A lysine on an arginine-rich helix, followed directly by two methionines, marked the site studied on small ribosomal subunit protein bS18 from Petrotoga mobilis. The binder was an antibody Fv composed of a heavy chain (HC) and a light chain (LC).

Target sequence: MAYVKKERKRIKKCKLCRDNVEYIDYKDVRKLKEFMNDKGKILPKRINGNCAKHQRMVRTAIQRARKMMLVPYVNE

Starting design: VH: QVQLVQSGAEVKKPGASVKVSCKAFGYTFDDNPIHWVRQAPGQGLEWVGWINPDLGYTRYAQKFQGRVTMTRDTSISTAYMELSRLRSDDTAVYYCARLNIGPDSGLDSWGQGTMVTVSS VL: DIQMTQSPSSVSASVGDRVTIACQASQYVEDDLNWYQQRPGKAPQLLIYAADKLESGVPSRFSGSGSGTDFTLTINSLQPEDFATYYCQQNYGGLGTFGGGTKLEIK

The predicted pose of the binder on its target:
Amino acid sequence: MAYVKKERKRIKKCKLCRDNVEYIDYKDVRKLKEFMNDKGKILPKRINGNCAKHQRMVRTAIQRARKMMLVPYVNE
Amino acid sequence: QVQLVQSGAEVKKPGASVKVSCKAFGYTFDDNPIHWVRQAPGQGLEWVGWINPDLGYTRYAQKFQGRVTMTRDTSISTAYMELSRLRSDDTAVYYCARLNIGPDSGLDSWGQGTMVTVSS
Amino acid sequence: DIQMTQSPSSVSASVGDRVTIACQASQYVEDDLNWYQQRPGKAPQLLIYAADKLESGVPSRFSGSGSGTDFTLTINSLQPEDFATYYCQQNYGGLGTFGGGTKLEIK
């Protein structure tokens, strides 16, 4: 059955959808850093486990936090 | 109405320091960065640095590192830029500007400018 | 630091003309590119943010485009009040560097 292979793939439900997240506070540095690597790069959607909507929200919040010097830019 | 009001013109000798103030009105001062930009007579805009008014974090252009200090007093919604060891090529109009960090990301409000003249 | 190269450095045009000004970043700045107008003796004013978004109160004859490293500002149907110097500015990477400016002169 074609559907058996789907169980072997890592099927992620977006944790932010599960938690009914409607906005992401750019001042919550600890939470934002969970979506970044140690070089300051935003982790890809697949690695973050986010849906497209929440990945855009994470990116927006991180970019705002960078402009307030709360989180680093890439390679800082 | 968002408004930034700067201190008045200054005339300084080489080697002195100048401190320019920028008082903010009409918005939450702590929530938006203040950038400082200068313009020598007949020249383009030159970015000097910026300050996070909430936490006091600063970042300066490399050219000014070691000579510029940006501070603020949140109780009076005022940002300051101090430039030390002045030389004649520091003669310029100095602007403060607010970086709107809400839904957009531009310097959407500018002070009137402060002329700083450095001459012997 | 990210360098912003702006061209042309000056342009002369007539009322009603379409003018295009280019701005090139030395490295990727995504869409974090702003345009400012500065009239003689005045502070700069924001025209365009995020490469293509019009600031409130700016006439619709102004438009911006581009992403990454190459950006343009276009003024359709040039008006006498558009005589000014125009600057691009990147706000990516924690530095707010400006282009060298383009002086627009009305014939």

All structures and effects on binding were computational predictions, and none was measured. Numbering is sequential along each chain; binder residues carry HC or LC, and unprefixed residues belong to the target.

In the starting design, the lysine, K67, formed a salt bridge with LC D32 and lay against HC W50 and HC L99. HC P33, HC W50, HC N52, HC Y57 and HC I101 covered the M68–M69 patch, while HC D31, HC R59 and LC E30 paired with target K27, E76 and R59, respectively. Each candidate was built from and compared with the current lead, initially this design.

HC P33→D/HC Y57→L/LC N91→D was predicted to render the binder far less potent. HC P33 had rested on M68 and HC Y57 on M69, whereas LC N91 had only grazed the target. The candidate could not be placed reliably, so its contacts were unknown. A charge beside M68 or reduced cover over M69 may have been costly, but the swaps were not tested separately.

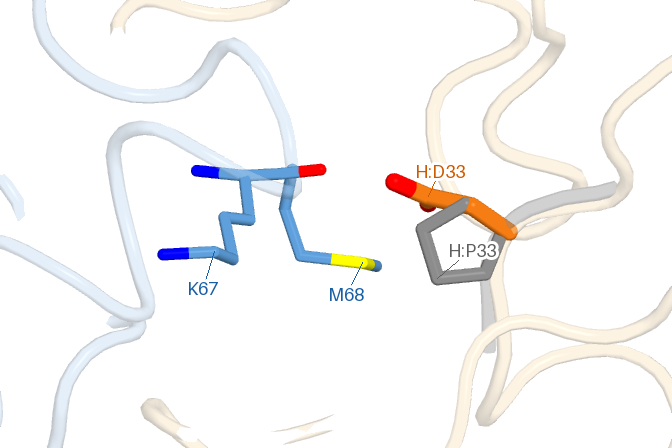
HC P33→D is overlaid on the earlier pose near K67 and M68, with the old side chain gray, the new one orange and target residues blue. Only one of the repeated predictions is pictured each time, with dashes for its possible hydrogen bonds; a bond that most other predictions lack is treated as absent in the text.

Given HC S105→D/LC G93→N, binding was expected to be essentially unaltered. HC D105 turned a marginal contact with K67 into a salt bridge, while LC N93, like the glycine, only brushed Y73 and E76. The contacts did not explain why the added bridge brought no benefit, and neither swap was kept.

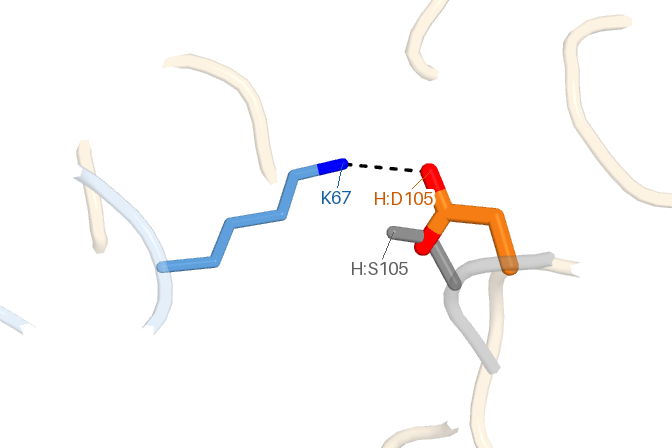
HC S105→D is shown beside target K67.

Following HC N52→I/HC R59→K/HC G102→E, the binder was predicted to bind far less tightly, and no dependable pose emerged. In the current lead, HC N52 hydrogen-bonded to the M68 backbone, HC R59 paired with E76, and HC G102 skimmed R64. Isoleucine has no side-chain group for such a hydrogen bond, which offered one possible explanation.

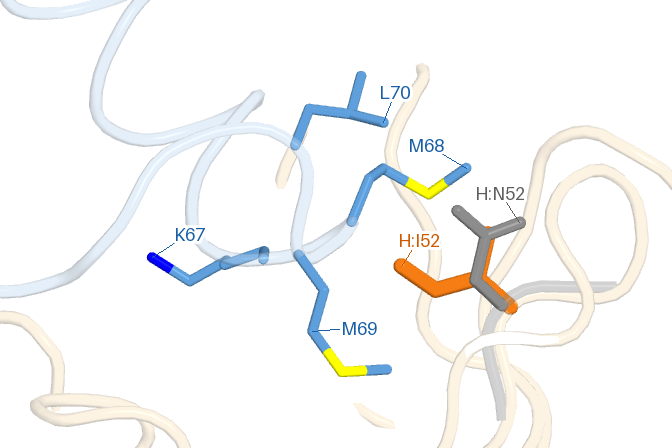
HC N52→I is superimposed on the earlier pose, with K67, M68, M69 and L70.

The computed call for HC G102→L/LC G93→S was that binding went up. Where glycine had scarcely reached R64, HC L102 lay against both R64 and Y26, and nearby HC D104 gained packing and a salt bridge with R64. LC S93 remained peripheral, although HC R59 now leaned on Y73. Leucine plausibly helped by covering the tyrosine ring and the arginine's aliphatic stem. This candidate became the current lead.

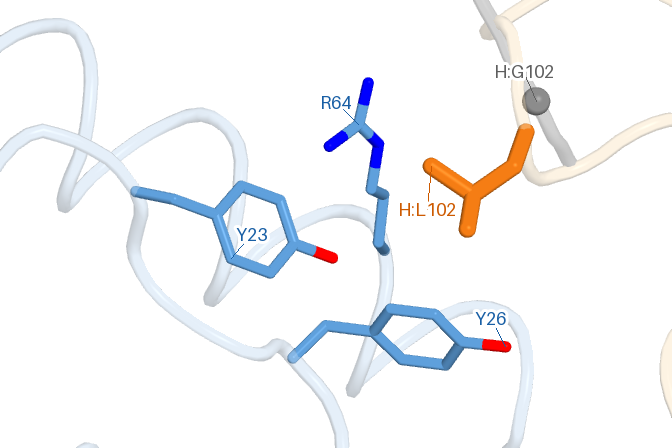
HC G102→L is shown with target Y23, Y26 and R64.

Modelled binding strength for HC D30→T/HC N32→D/HC I101→V/LC D32→E seemed lower than for the current lead. The shorter HC V101 lacked the isoleucine's contact with K67 and its main-chain hydrogen bond to R64, and HC D104 switched from R64 to K67. HC positions 30 and 32 stayed at the fringe of M68, and LC E32 preserved the bridge to K67. A looser hold on the helix was therefore a likely cause.

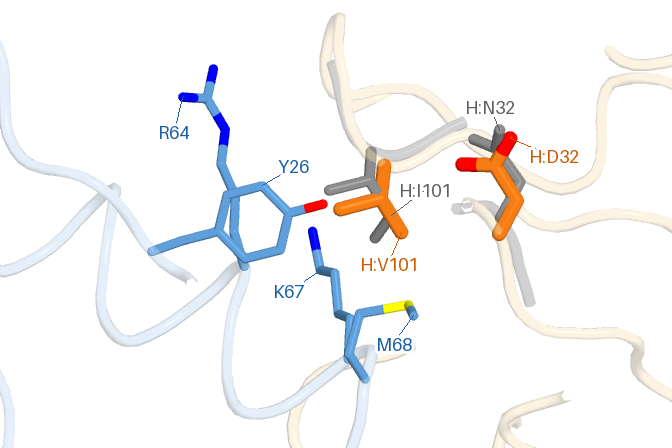
HC I101→V/HC N32→D is drawn with Y26, R64, K67 and M68.

It seemed from the prediction that HC D104→V/LC D32→E/LC N91→D bound more strongly than the current lead, which it replaced. HC V104 gave up the salt bridge to R64 but lay against both R64 and K67. LC E32 retained the K67 bridge and added a hydrogen bond to Q63, as LC E30 lost its own. LC D91, unlike the asparagine, engaged K67 through a salt bridge and a backbone hydrogen bond, and LC D31 gained a bridge to target R59. Together, the swaps appeared to suit both the lysine's nonpolar stem and its charged tip.

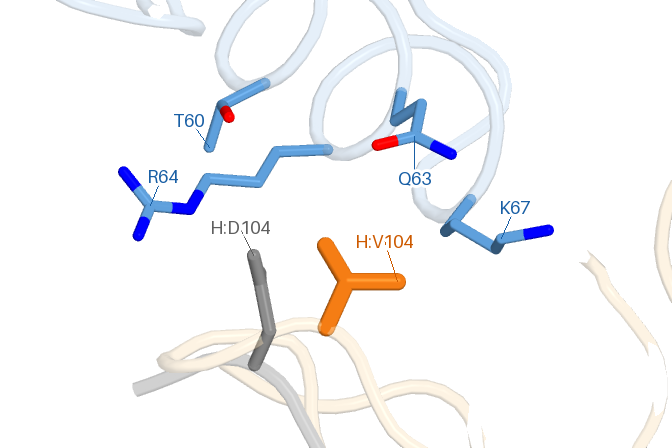
HC D104→V is shown among target T60, Q63, R64 and K67.

HC P33→Q/HC T58→W/HC R59→Y/LC G94→I was computed to make the binder much less potent. HC Q33 traded packing on M68 for hydrogen bonds to Y73 and the K67 backbone, and LC I94 reached M69 and Y73. However, neither HC W58 nor HC Y59 held a consistent contact, the E76 bridge disappeared, and HC N52 released M68. The new contacts apparently could not offset those displaced.

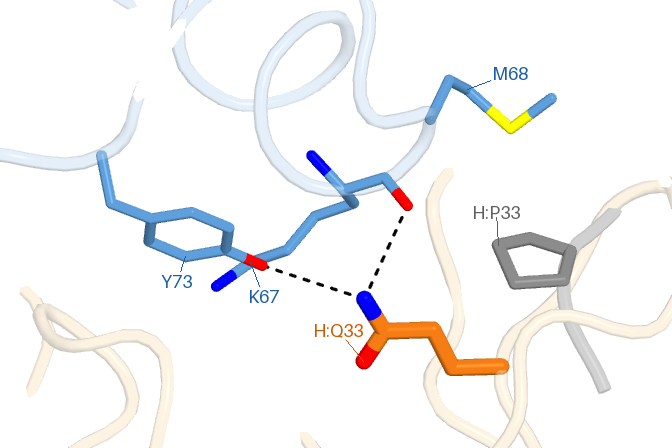
HC P33→Q appears with target K67, M68 and Y73.

With HC R59→Y/LC D31→Y, the expectation was diminished binding. HC Y59 settled against M69 in place of the arginine's contacts with Y73 and E76, while LC Y31 only grazed target R59 and Q63. Each swap removed a salt bridge, suggesting that aromatic bulk was a poor substitute for complementary charge at one or both positions.

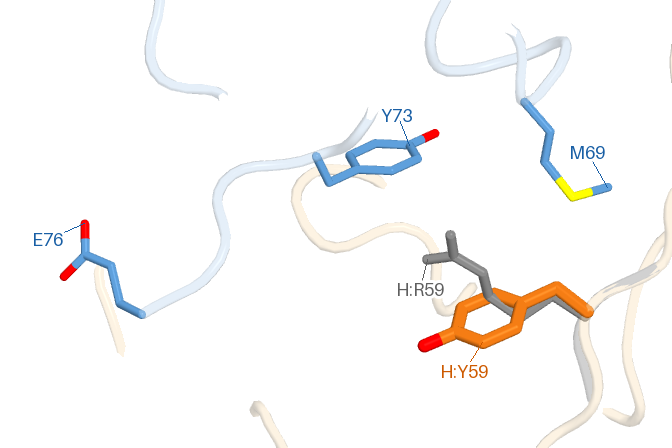
HC R59→Y is shown near target M69, Y73 and E76.

After HC L102→D/HC V104→D/LC E32→D/LC K53→S, the binder was modelled as binding far less tightly, with no trustworthy placement. The swaps removed nonpolar side chains from R64 and K67 and shortened the acid that had reached Q63; LC K53 had made no lasting contact. Earlier leads had tolerated HC D104 and LC D32, so suspicion fell on HC D102 or the accumulated negative charge, even against this basic helix.

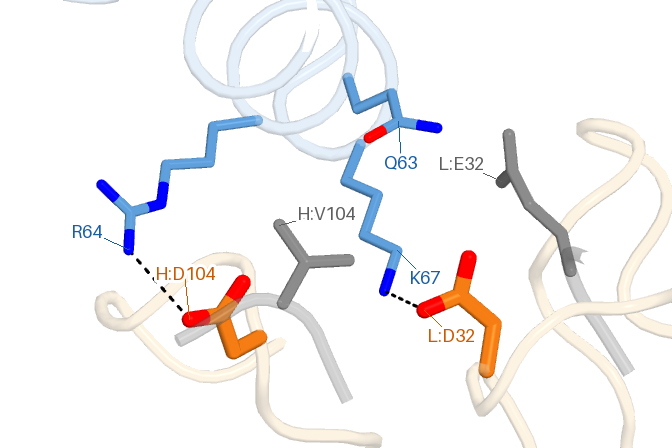
HC V104→D/LC E32→D is drawn with Q63, R64 and K67.

For HC T58→I/LC G94→A, the computed call was flat binding. HC I58 remained at the edge of M69, as threonine had been. The methyl group of LC A94 made firmer contact with Y73, and HC R59 picked up M69. These small additions seemed to matter little, and the current lead was retained.

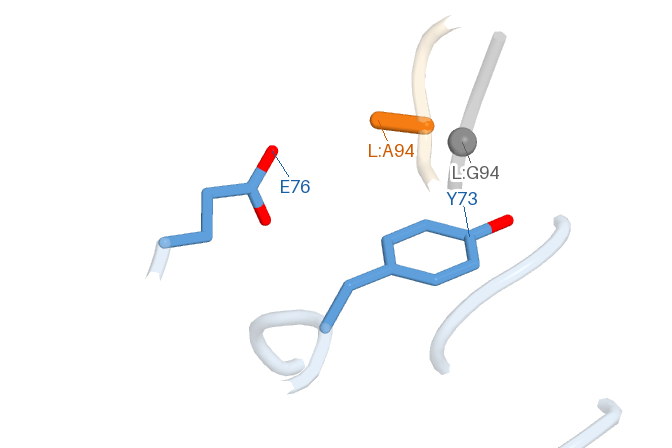
LC G94→A is shown beside target Y73 and E76.

Predicted binding strength for HC N52→I/LC D91→L/LC Y92→L was far lower than for the current lead. No reliable complex was obtained, but the new aliphatic side chains could reproduce neither the HC N52 hydrogen bond to M68 nor the LC D91 salt bridge to K67. Those losses seemed likelier causes than removal of LC Y92, which had only skirted Y73 and V74.

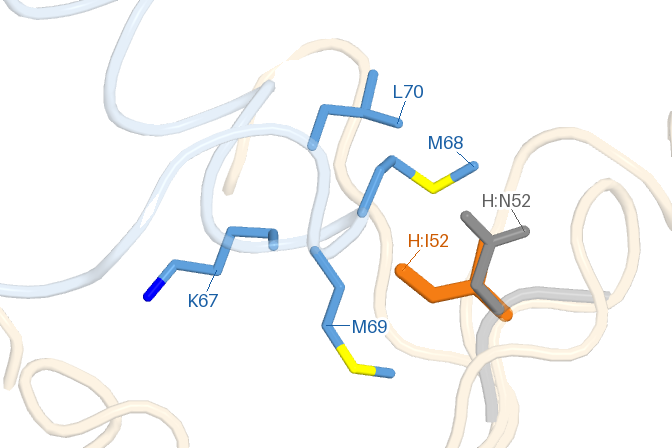
HC N52→I is laid over the earlier pose alongside K67, M68, M69 and L70.

As modelled, HC N52→Y/HC L102→W seemed to bind much less strongly than the current lead. HC W102 spread across Y23, Y26, T60 and R64, where leucine had covered R64 alone, and contacts shifted along its loop. HC Y52 still touched M68 but lost the hydrogen bond to its backbone, and LC D91 lost its main-chain bond to K67. Broader aromatic contact apparently did not compensate for the disturbed polar interactions.

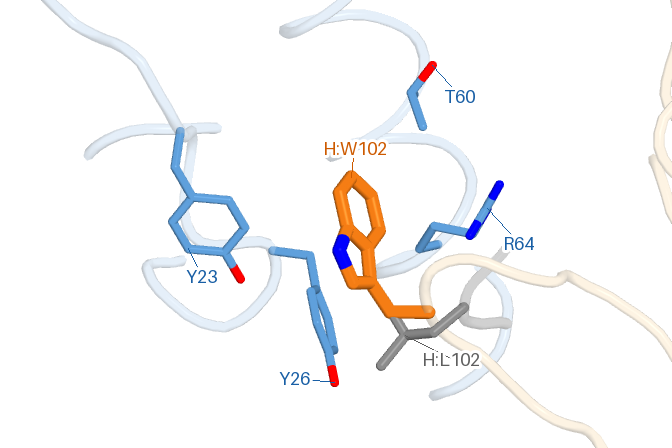
HC L102→W appears with target Y23, Y26, T60 and R64.

HC N32→D/HC R59→K/HC P103→L/LC E30→D was predicted to render the binder more potent, and the candidate became the current lead. HC K59 kept the E76 bridge without the arginine's packing on Y73, and LC D30 kept the bridge to target R59. HC D32 stayed marginal, while HC L103 lost the proline's faint contact with R64. Nearby, HC I101 shifted from Y26 to R64, and HC L102 exchanged packing on R64 for a backbone hydrogen bond. The loop may have seated better, although the swapped residues' own contacts did not explain the gain.

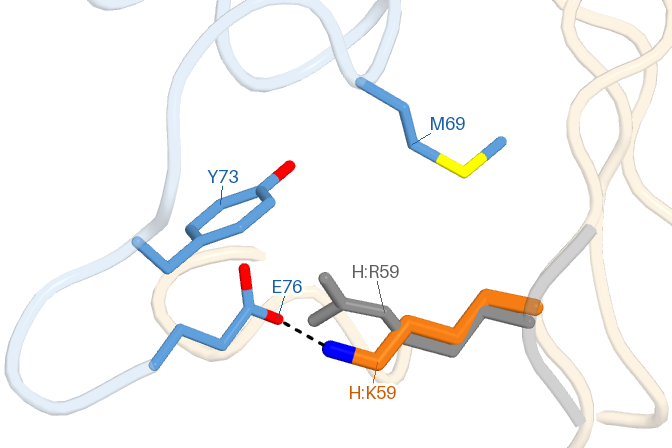
HC R59→K is shown with target M69, Y73 and E76.

Given LC E32→P/LC D91→S, binding was expected to be greatly diminished. Both acids had formed salt bridges with K67, whereas LC P32 merely brushed Q63 and LC S91 hardly reached the lysine. HC V104 also lost its contact with K67. LC D31 took up a bridge to K67, but the result suggested that the placement of the acids mattered.

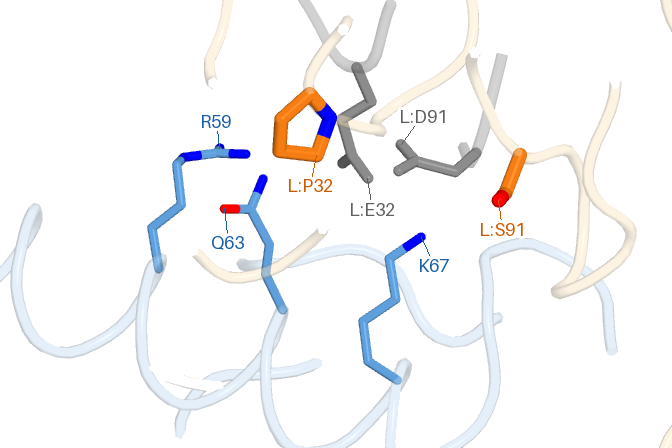
LC E32→P/LC D91→S is drawn with target R59, Q63 and K67.

Following HC W50→V/HC N52→L, the binder was predicted to bind less tightly. Tryptophan had spanned K67, M69 and Y73, but HC V50 only grazed M69. HC L52 lay against both methionines without the asparagine's hydrogen bond, while HC Y57 withdrew from M69 and HC I101 from K67. Either the missing ring or the missing bond could have contributed.

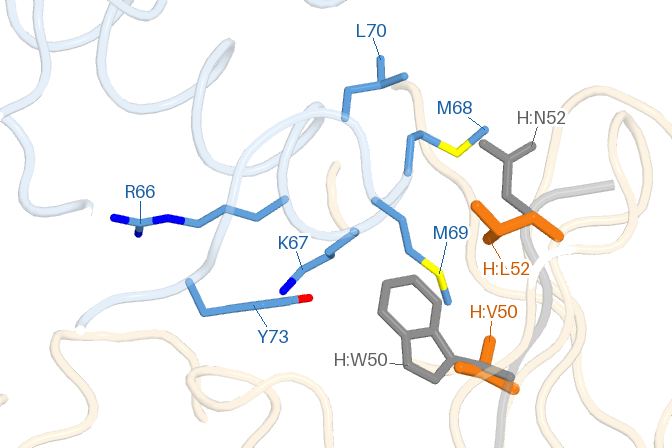
HC W50→V/HC N52→L is shown with the target stretch from R66 to L70 and with Y73.

The best design overall combined HC N32→D/HC R59→K/HC G102→L/HC P103→L/HC D104→V with LC E30→D/LC D32→E/LC N91→D/LC G93→S. Its interface was modelled with confidence, and its predicted binding was far better than that of the starting design.

Final design: VH: QVQLVQSGAEVKKPGASVKVSCKAFGYTFDDDPIHWVRQAPGQGLEWVGWINPDLGYTKYAQKFQGRVTMTRDTSISTAYMELSRLRSDDTAVYYCARLNILLVSGLDSWGQGTMVTVSS VL: DIQMTQSPSSVSASVGDRVTIACQASQYVDDELNWYQQRPGKAPQLLIYAADKLESGVPSRFSGSGSGTDFTLTINSLQPEDFATYYCQQDYSGLGTFGGGTKLEIK

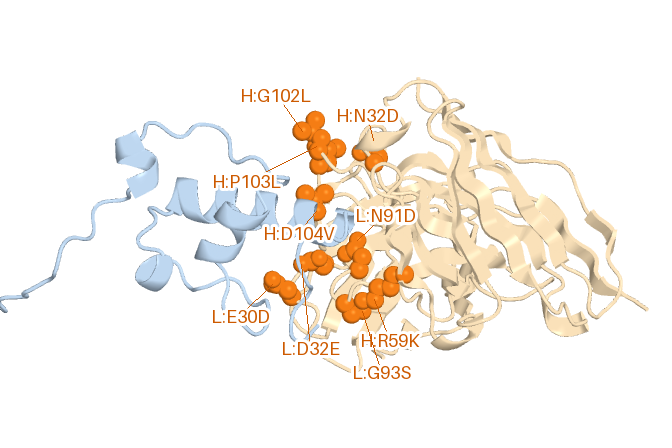
The whole final complex is shown with the target pale blue, the binder pale orange and side chains that differ from the start as orange spheres.

Taken together, the predictions favored a binder that enclosed K67, with acids at LC 32 and LC 91 meeting its charge and HC W50, HC L99, HC I101 and HC V104 packed around it. They favored proline at HC 33 and tyrosine at HC 57 over the methionines, with asparagine at HC 52 bonding to the M68 backbone. At R64, they favored a largely aliphatic loop offering main-chain hydrogen bonds from HC I101 and HC L102. The flanks were matched by a basic residue at HC 59 for E76 and acids at LC 30 and LC 31 for target R59.

Because swaps came in groups, these preferences remained inferences. Predicted binding nevertheless fell in every candidate that replaced HC N52 or HC P33, shrank HC W50 or HC I101, put tyrosine at HC 59, or removed LC D91. The predictions also argued against crowding the R64-facing loop with acids, or adding bulk at the expense of established hydrogen bonds and salt bridges.